# Substitutions in a minibinder against a Sterolibacteriaceae DUF3240 domain-containing protein

Target sequence: MRPDSDACLKLILPRALEEQVVEFLLHRPQLAGAFVACAVDGHGSSRFMVSAGEEVRGRTERVKIEILTREDMARELVQELRALLPDTNVSYWITAVLAAGSFS

Starting binder sequence: MARRRVRVGRVRLGPNDSVNMLFIDDEWFVNFNIRGRTKLIAVRDDDPEAIRARIVRRLRRFLREVGEDDEAAIERIARRVARLYDELR

The two are predicted to dock like this:
């Protein structure tokens, strides 16, 4: 975790892209020092969360990745990921983080 | 003013097929997105010809893995991707 993290970048992506995105993030530790991934179900009518195929099947096909970092670094990661993965079903949002830390 | 710059490039091979390149912080990232399959490679080397060769070799391998059996097509795609690298490096 970066000492001055003030943002969380949240990515929602098809499970098939998880390995590539995680590998990319591991090569970018100065931007993405700490992140977690979990399997999620996307729901609703918004293309933001689900593809049309996933709506039909009703299966868990998504991964959420959360990255604690600085806002400028989160925005940079989005630009880099857009360059690598154009035309893919990847959604994101960035939230402010009031405090972050570790007990060790 | 000899700062590293981010370099981005794309070879569009079809409506849903592309090869995308990103150079940042002295490392090349190349994503192959072809026939519904994707593959990321990350390459760092002092020799730009070694980088080029690895991209082309990995691309040829990936194309065969995703079912492209036309060797002329493989070579045509490889030349386009190599040309993109030559333009960006």
């Amino acid at each position: 975790m970066r000492p001055d993290s003030d943002a969380c970048l949240k990515l929602i992506l098809p499970r098939a892209l998880e390995e590539q995105v995680v590998e990319f993030l591991l090569h970018r530790p100065q931007l993405a020092g700490a992140f977690v991934a979990c399997a999620v179900d996307g729901h609703g009518s918004s293309r933001f969360m689900v593809s049309a195929g996933e709506e039909v099947r009703g299966r868990t096909e998504r991964v959420k990745i959360e990255i604690l970092t600085r806002e400028d670094m989160a925005r940079e990661l989005v630009q880099e990921l857009r360059a690598l993965l154009p035309d893919t079903n990847v959604s994101y949002w960035i939230t402010a983080v009031l405090a972050a830390g570790s007990f060790s | 003013m000899a700062r590293r710059r981010v370099r981005v490039g794309r070879v569009r091979l079809g409506p849903n097929d592309s090869v995308n390149m990103l150079f940042i912080d002295d490392e090349w990232f190349v994503n192959f997105n072809i026939r519904g399959r994707t593959k990321l490679i990350a390459v760092r080397d002092d020799d730009p010809e070694a980088i080029r060769a690895r991209i082309v070799r990995r691309l040829r391998r990936f194309l065969r893995e995703v079912g492209e059996d036309d060797e002329a097509a493989i070579e045509r795609i490889a030349r386009r991707v190599a040309r993109l690298y030559d333009e960006l490096r």

Every structure and every effect on binding described here was predicted by computation, and none was measured.

## A53R

Replacing Ala53 with arginine was predicted to leave binding about where it was. This position lay in the binder's first helix, and neither alanine nor the much longer, positively charged arginine made a steady contact with the target. The added charge apparently had no partner to act on, and the starting design remained the template.

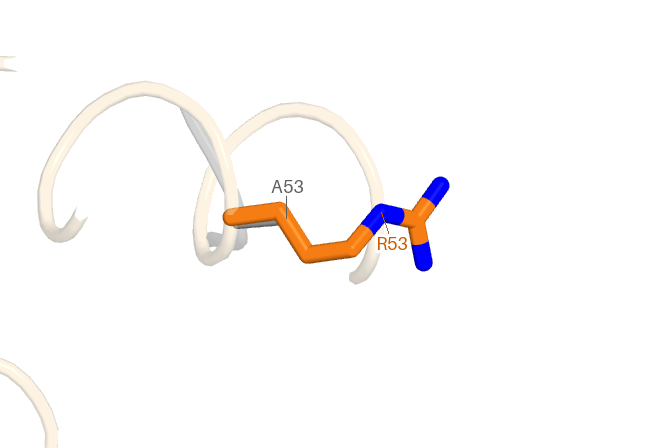
A53R, with no target residue near enough to draw; in the close-ups, the old side chain is gray, the new one orange and target residues blue. Only one of the repeated predictions is pictured each time, with dashes for its possible hydrogen bonds; the text counts only contacts that most of the models share.

## L22F

The L22F substitution was predicted to diminish binding sharply. Leu22, on the binder's second strand, had packed against the target's Phe24, Glu80 and Leu84, whereas the mutant could not be placed on the target with any confidence. Phenylalanine is hydrophobic like leucine, but its ring is larger, flat and rigid. The likely lesson was that shape mattered here as well as hydrophobicity, although no reliable complex was available to show a clash. Leu22 stayed.

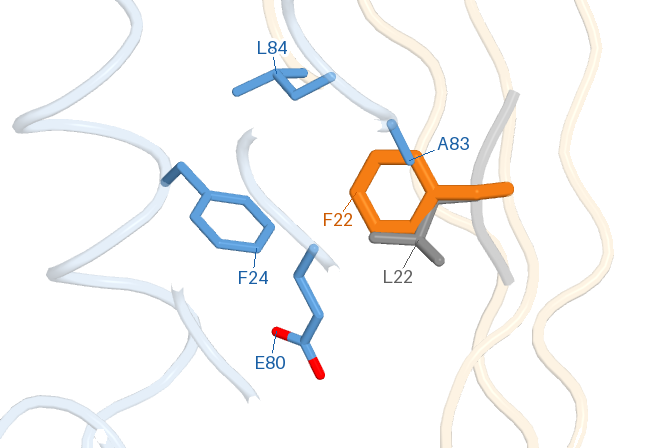
L22F beside the target's Phe24, Glu80, Ala83 and Leu84.

## N33S

With N33S, predicted binding hardly moved. Asn33, on the binder's third strand, only grazed the target's Thr88, and the shorter serine had no lasting contact at all. Such a marginal touch seemed to be worth little, and the template kept its asparagine.

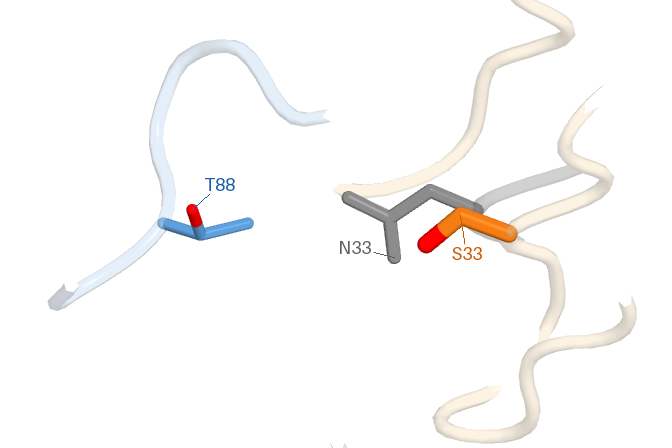
N33S near the target's Thr88.

## K39S

Serine in place of Lys39 made no real difference to predicted binding. Both residues only brushed the target's Gln20 from the binder's fourth strand. Side chains along a strand point to alternating faces of the sheet, so with its neighbors Thr38 and Leu40 facing the target, Lys39 probably pointed mostly away. The substitution was not carried forward.

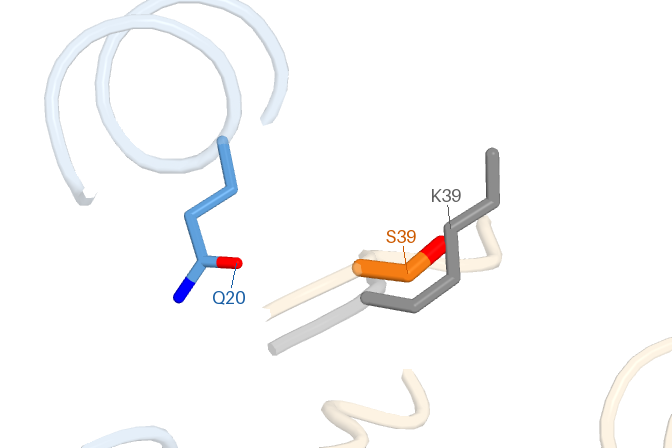
K39S near the target's Gln20.

## T38I

The T38I mutant was predicted to bind about as well as the template. Thr38, on the binder's fourth strand, had packed against the target's Leu17 and hydrogen-bonded to its Gln20 through both side chain and backbone. Isoleucine, which is branched like threonine but has no hydroxyl, kept the Leu17 contact and lost those bonds.

Meanwhile, the binder's Leu40 picked up a backbone hydrogen bond to the same glutamine. That may have offset the loss, and the threonine hydroxyl appeared dispensable. With no net gain, the template was unchanged.

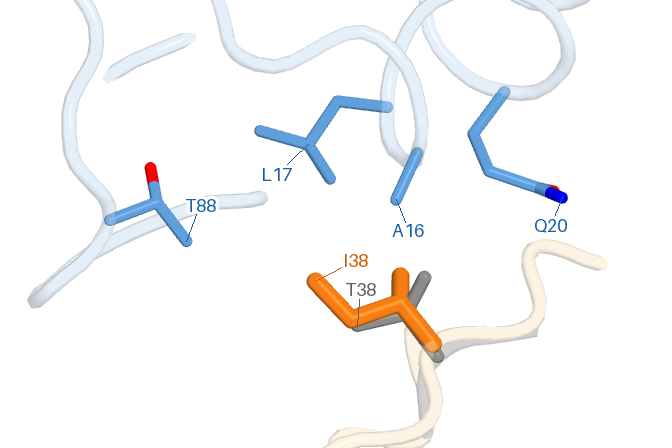
T38I with the target's Ala16, Leu17, Gln20 and Thr88.

## L40F

Exchanging Leu40 for phenylalanine had essentially no effect on predicted binding. From the binder's fourth strand, the leucine packed against the target's Gln20, Glu23, Phe24 and Leu84, and the ring met exactly the same residues. Positions 22 and 40 thus shared partners in the target's Phe24 and Leu84, yet only position 40 accepted a phenylalanine, presumably because it had more room. The extra bulk brought no benefit, so Leu40 was retained.

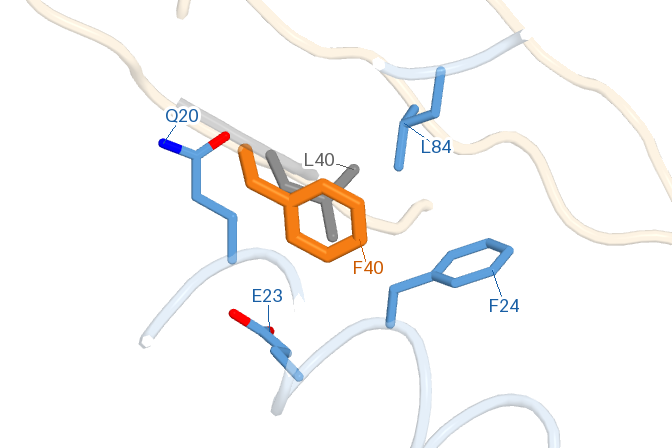
L40F with the target's Gln20, Glu23, Phe24 and Leu84.

## N31D

N31D was predicted to diminish binding severely. Asn31, on the binder's third strand, had packed against the target's Leu84 and formed a hydrogen bond to that residue's backbone. The aspartate mutant gave no trustworthy bound structure.

The two side chains are nearly identical in size, which pointed to chemistry as the cause. Asparagine's amide can donate a hydrogen bond to a backbone carbonyl, while a charged aspartate can only accept one. The substitution probably removed that bond and also put a negative charge, which is costly to strip of water, against a hydrophobic residue. Asn31 was kept.

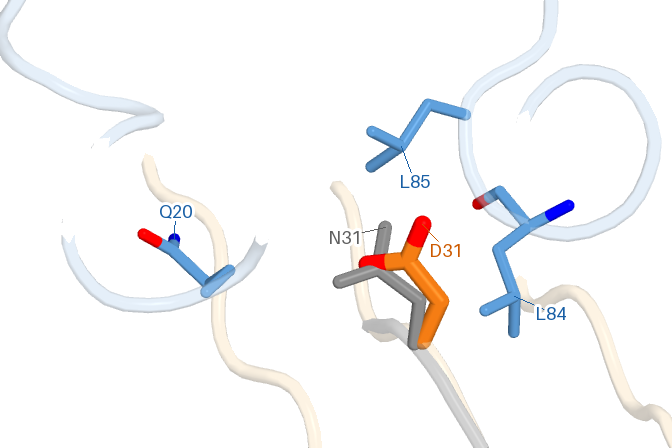
N31D laid onto the template's pose, with the target's Gln20, Leu84 and Leu85.

## A42S

Changing Ala42 to serine was predicted to diminish binding. The alanine, on the binder's fourth strand, had rested against the target's His27, and serine made only glancing contact with it. A methyl group can sit against a histidine ring without needing a polar partner, whereas a hydroxyl gives up favorable contacts with water to do so. That may explain the looser packing, and the template kept alanine.

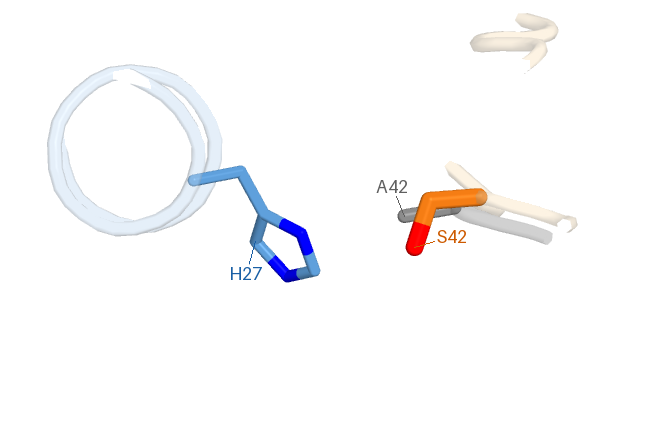
A42S beside the target's His27.

## L22H

Histidine at position 22 caused a steep fall in predicted binding. Where the binder's Leu22 had fitted among the target's Phe24, Glu80 and Leu84, the mutant produced no dependable binding arrangement. Histidine could in principle pair with a glutamate, but it would also bring polar atoms into a largely hydrophobic contact. Since nonpolar phenylalanine had fared badly too, the simplest shared explanation was that a rigid ring fitted this spot poorly. The leucine remained.

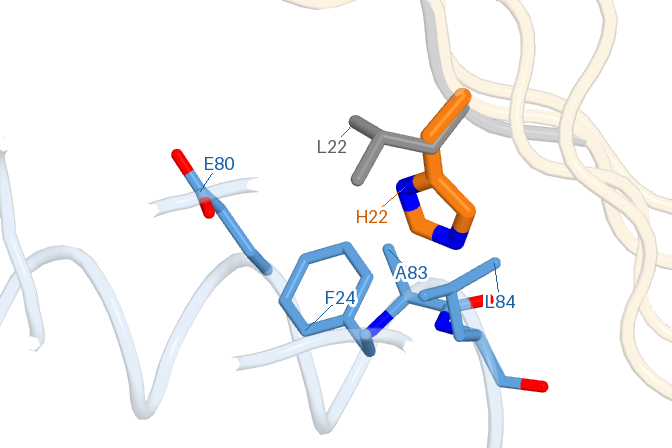
L22H superimposed on the template's pose, with the target's Phe24, Glu80, Ala83 and Leu84.

## I24L

The I24L substitution was predicted to diminish binding greatly. The binder's Ile24, on the second strand, had packed against the target's Arg28 and Glu80, and with leucine there the complex could no longer be modelled confidently.

These residues are isomers, so overall size was not the issue. Isoleucine branches at the beta carbon, next to the backbone, which suits a strand. Leucine branches one carbon farther out and may have pushed its bulk toward the target. The substitution was discarded.

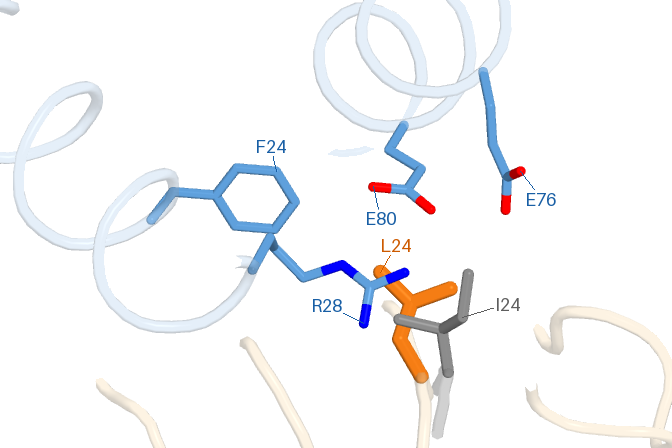
I24L with the target's Phe24, Arg28, Glu76 and Glu80.

## V8L

Predicted binding dropped a long way with V8L. Val8, on the binder's first strand, had packed against the target's Ala83, and the mutant had no convincing position on the target. An alanine on a helix lets its partner approach closely, so a longer side chain may have held the two surfaces apart. Losing a beta-branched residue could also have unsettled the strand. The template kept Val8.

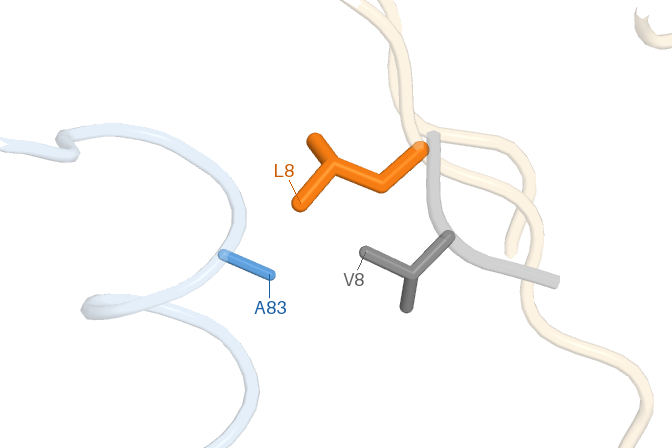
V8L beside the target's Ala83.

## I24V

Shortening the binder's Ile24 to valine was predicted to boost binding greatly. Valine packed against the target's Arg28 and Glu80 just as isoleucine had, so the contacts alone did not explain the gain.

Valine keeps the beta branch and has one carbon fewer. Taken together with I24L, this suggested a tight spot where bulk was best kept near the backbone, perhaps letting the sheet settle more comfortably on the target's helices. The I24V mutant became the new template.

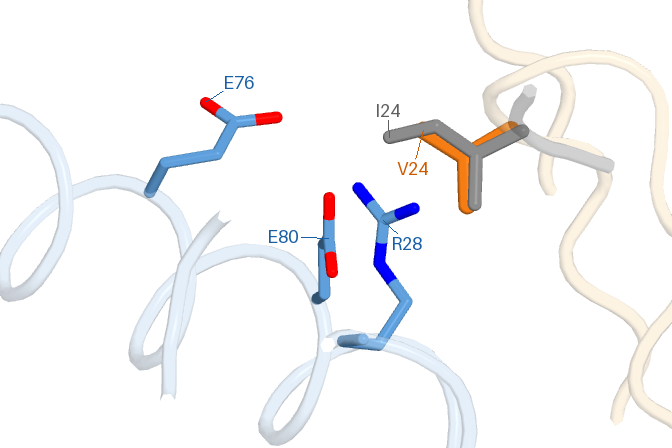
I24V with the target's Arg28, Glu76 and Glu80.

## R89Q

On the Val24 template, R89Q was predicted to be roughly neutral for binding. Neither arginine nor glutamine at the binder's C-terminus had a stable contact with the target. Elsewhere, the binder's Leu40 lost its packing against the target's Glu23, at no evident cost. The substitution was not adopted.

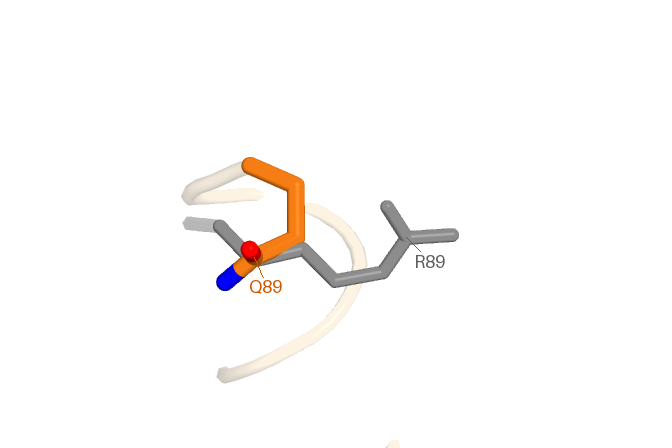
R89Q, with no target residue close enough to be shown.

## D46P

Proline in place of Asp46 left predicted binding much the same. The position lay in a binder loop and did not engage the target steadily with either residue. The binder's Thr38 stopped packing against the target's Leu17 in this mutant, but the outcome barely registered it. Proline restricts the backbone and can stiffen a loop, yet no advantage emerged here, and Asp46 stayed.

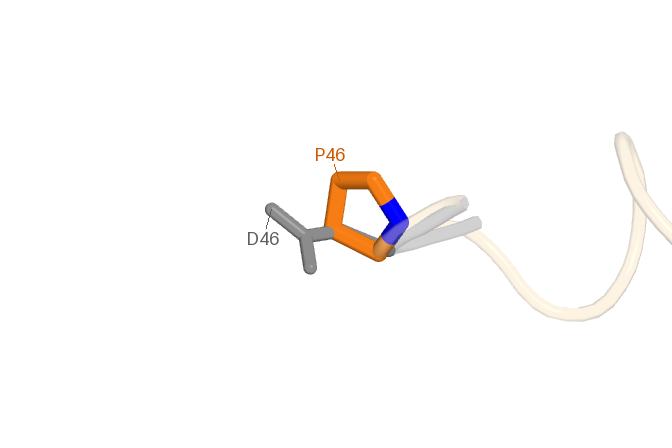
D46P, which has no target residue within drawing range.

## L22F with Val24 present

Made on the Val24 template, L22F was again predicted to diminish binding drastically. The binder's Leu22 had still been packing against the target's Phe24, Glu80 and Leu84, and once more the phenylalanine mutant yielded no reliable complex. Trimming the nearby side chain at position 24 had apparently not made room for a ring, so the leucine was kept.

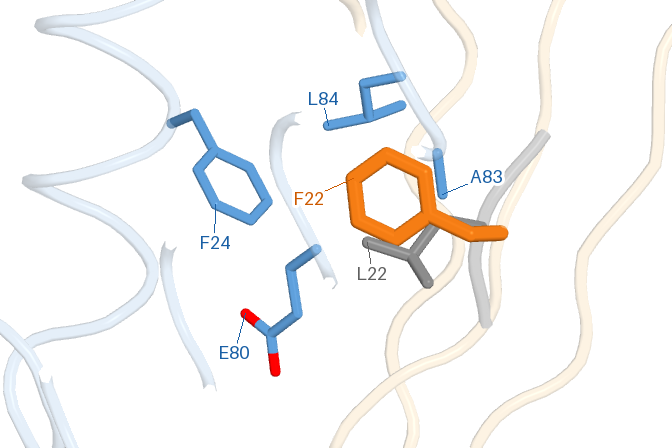
L22F overlaid on the Val24 template's pose, with the target's Phe24, Glu80, Ala83 and Leu84.

## T38Y

T38Y was predicted to boost binding. In the current template, the binder's Thr38 packed against the target's Leu17 and Gln20 and hydrogen-bonded to the glutamine. Tyrosine kept both packing partners, reached the target's Ala16 as well, and made a backbone hydrogen bond to Gln20 in place of threonine's side-chain bond.

The ring probably helped by covering more of the nonpolar surface on this target helix. That fitted the neutral result for T38I, since isoleucine had added hydrophobicity without reaching Ala16. Tyr38 joined Val24 in the template.

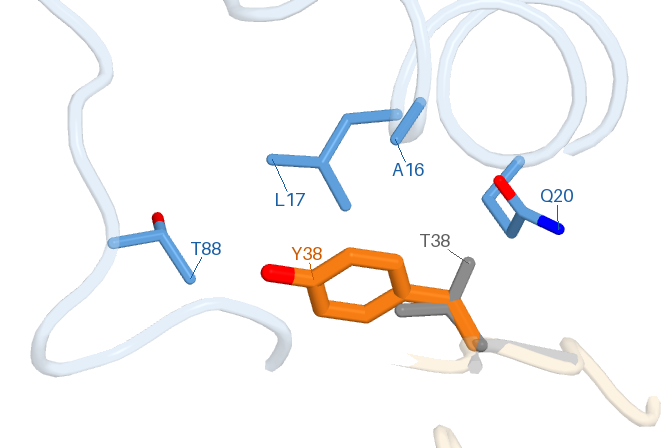
T38Y with the target's Ala16, Leu17, Gln20 and Thr88.

## D25Y

Putting tyrosine at position 25 was predicted to diminish binding. Asp25, in the binder loop after the second strand, had packed against the target's Arg28 and formed a salt bridge with it. Tyrosine made only slight contact with the arginine, and although the binder's Glu27 gained packing against the target's His27, this did not make up the difference.

Aromatic rings can stack on arginine, but here the charge pair appeared to be worth more. The template retained Asp25.

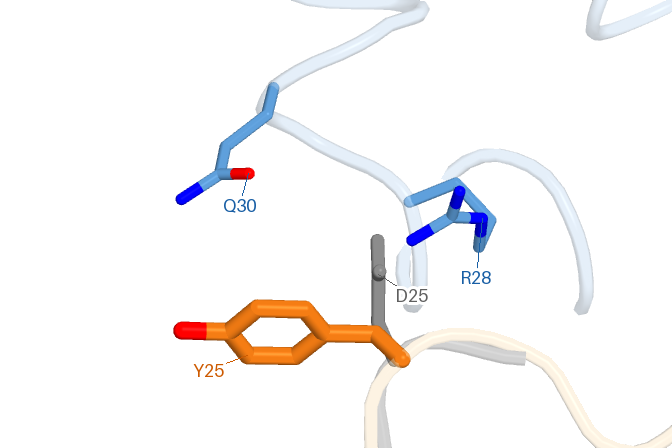
D25Y near the target's Arg28 and Gln30.

## L40I

The L40I mutant was predicted to bind much like the template. Isoleucine kept the packing against the target's Gln20 and Leu84 and added a backbone hydrogen bond to Gln20, but lost leucine's contacts with the target's Glu23 and Phe24. The binder's Tyr38 also changed partners, giving up its packing and backbone bond with Gln20 and meeting the target's Thr88.

The gains and losses seemed to cancel. As with L40F, this position tolerated a differently shaped hydrophobic residue without benefiting, and Leu40 stayed.

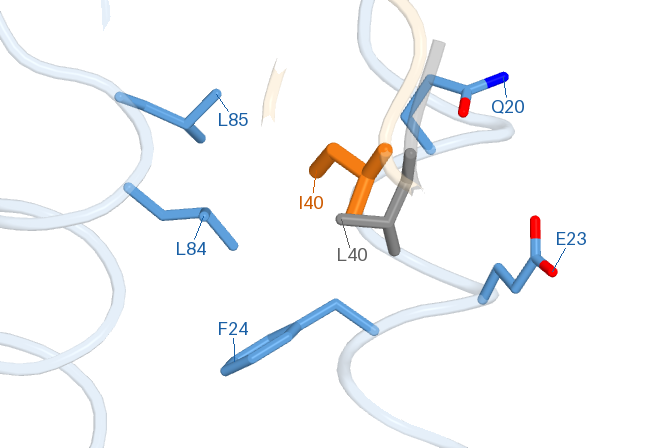
L40I with the target's Gln20, Glu23, Phe24, Leu84 and Leu85.

## The resulting design

The best design carried I24V and T38Y. It was predicted to bind far better than the starting design, and its interface was modelled with confidence.

Final binder sequence: MARRRVRVGRVRLGPNDSVNMLFVDDEWFVNFNIRGRYKLIAVRDDDPEAIRARIVRRLRRFLREVGEDDEAAIERIARRVARLYDELR

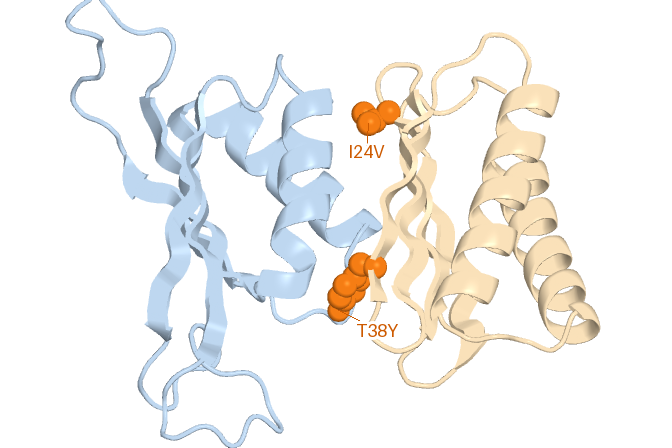
The whole final complex, with the target pale blue, the binder pale orange and the side chains that differ from the start as orange spheres.

## What this target wants from a binder

The predictions favored a sheet lying across the target's helices, with hydrophobic side chains gathered around the target's Phe24 and Leu84. The binder's Leu22, Phe29 and Leu40 formed that center, although Phe29 was never varied. Position 22 preferred leucine to either ring tried, while position 40 accepted leucine, isoleucine or phenylalanine.

Around the center, the preferred size depended on the site. Compact valines were favored at binder position 8, against the target's Ala83, and at position 24, against its Arg28 and Glu80. Alanine suited position 42, against the target's His27. Position 38 was where a larger residue paid off, with tyrosine covering the target's Ala16, Leu17 and Gln20.

Among polar contacts, the predictions favored a neutral amide at binder position 31 for the backbone of the target's Leu84, and an acid at position 25 for the target's Arg28. In the final model, the binder's Arg10 and Arg12 also formed salt bridges with the target's Asp87, its Arg10 and Asn20 packed against the target's Pro86, and its Glu27 hydrogen-bonded to the target's His27. None of those binder residues was substituted, so their importance remained untested.

The changes to avoid, by these predictions, were rings at binder position 22, leucine at 8 or 24, a negative charge at 31, a hydroxyl at 42 and loss of the salt bridge at 25. Substitutions at positions 33, 39, 46, 53 and 89, which had little or no contact with the target, made no appreciable difference to predicted binding.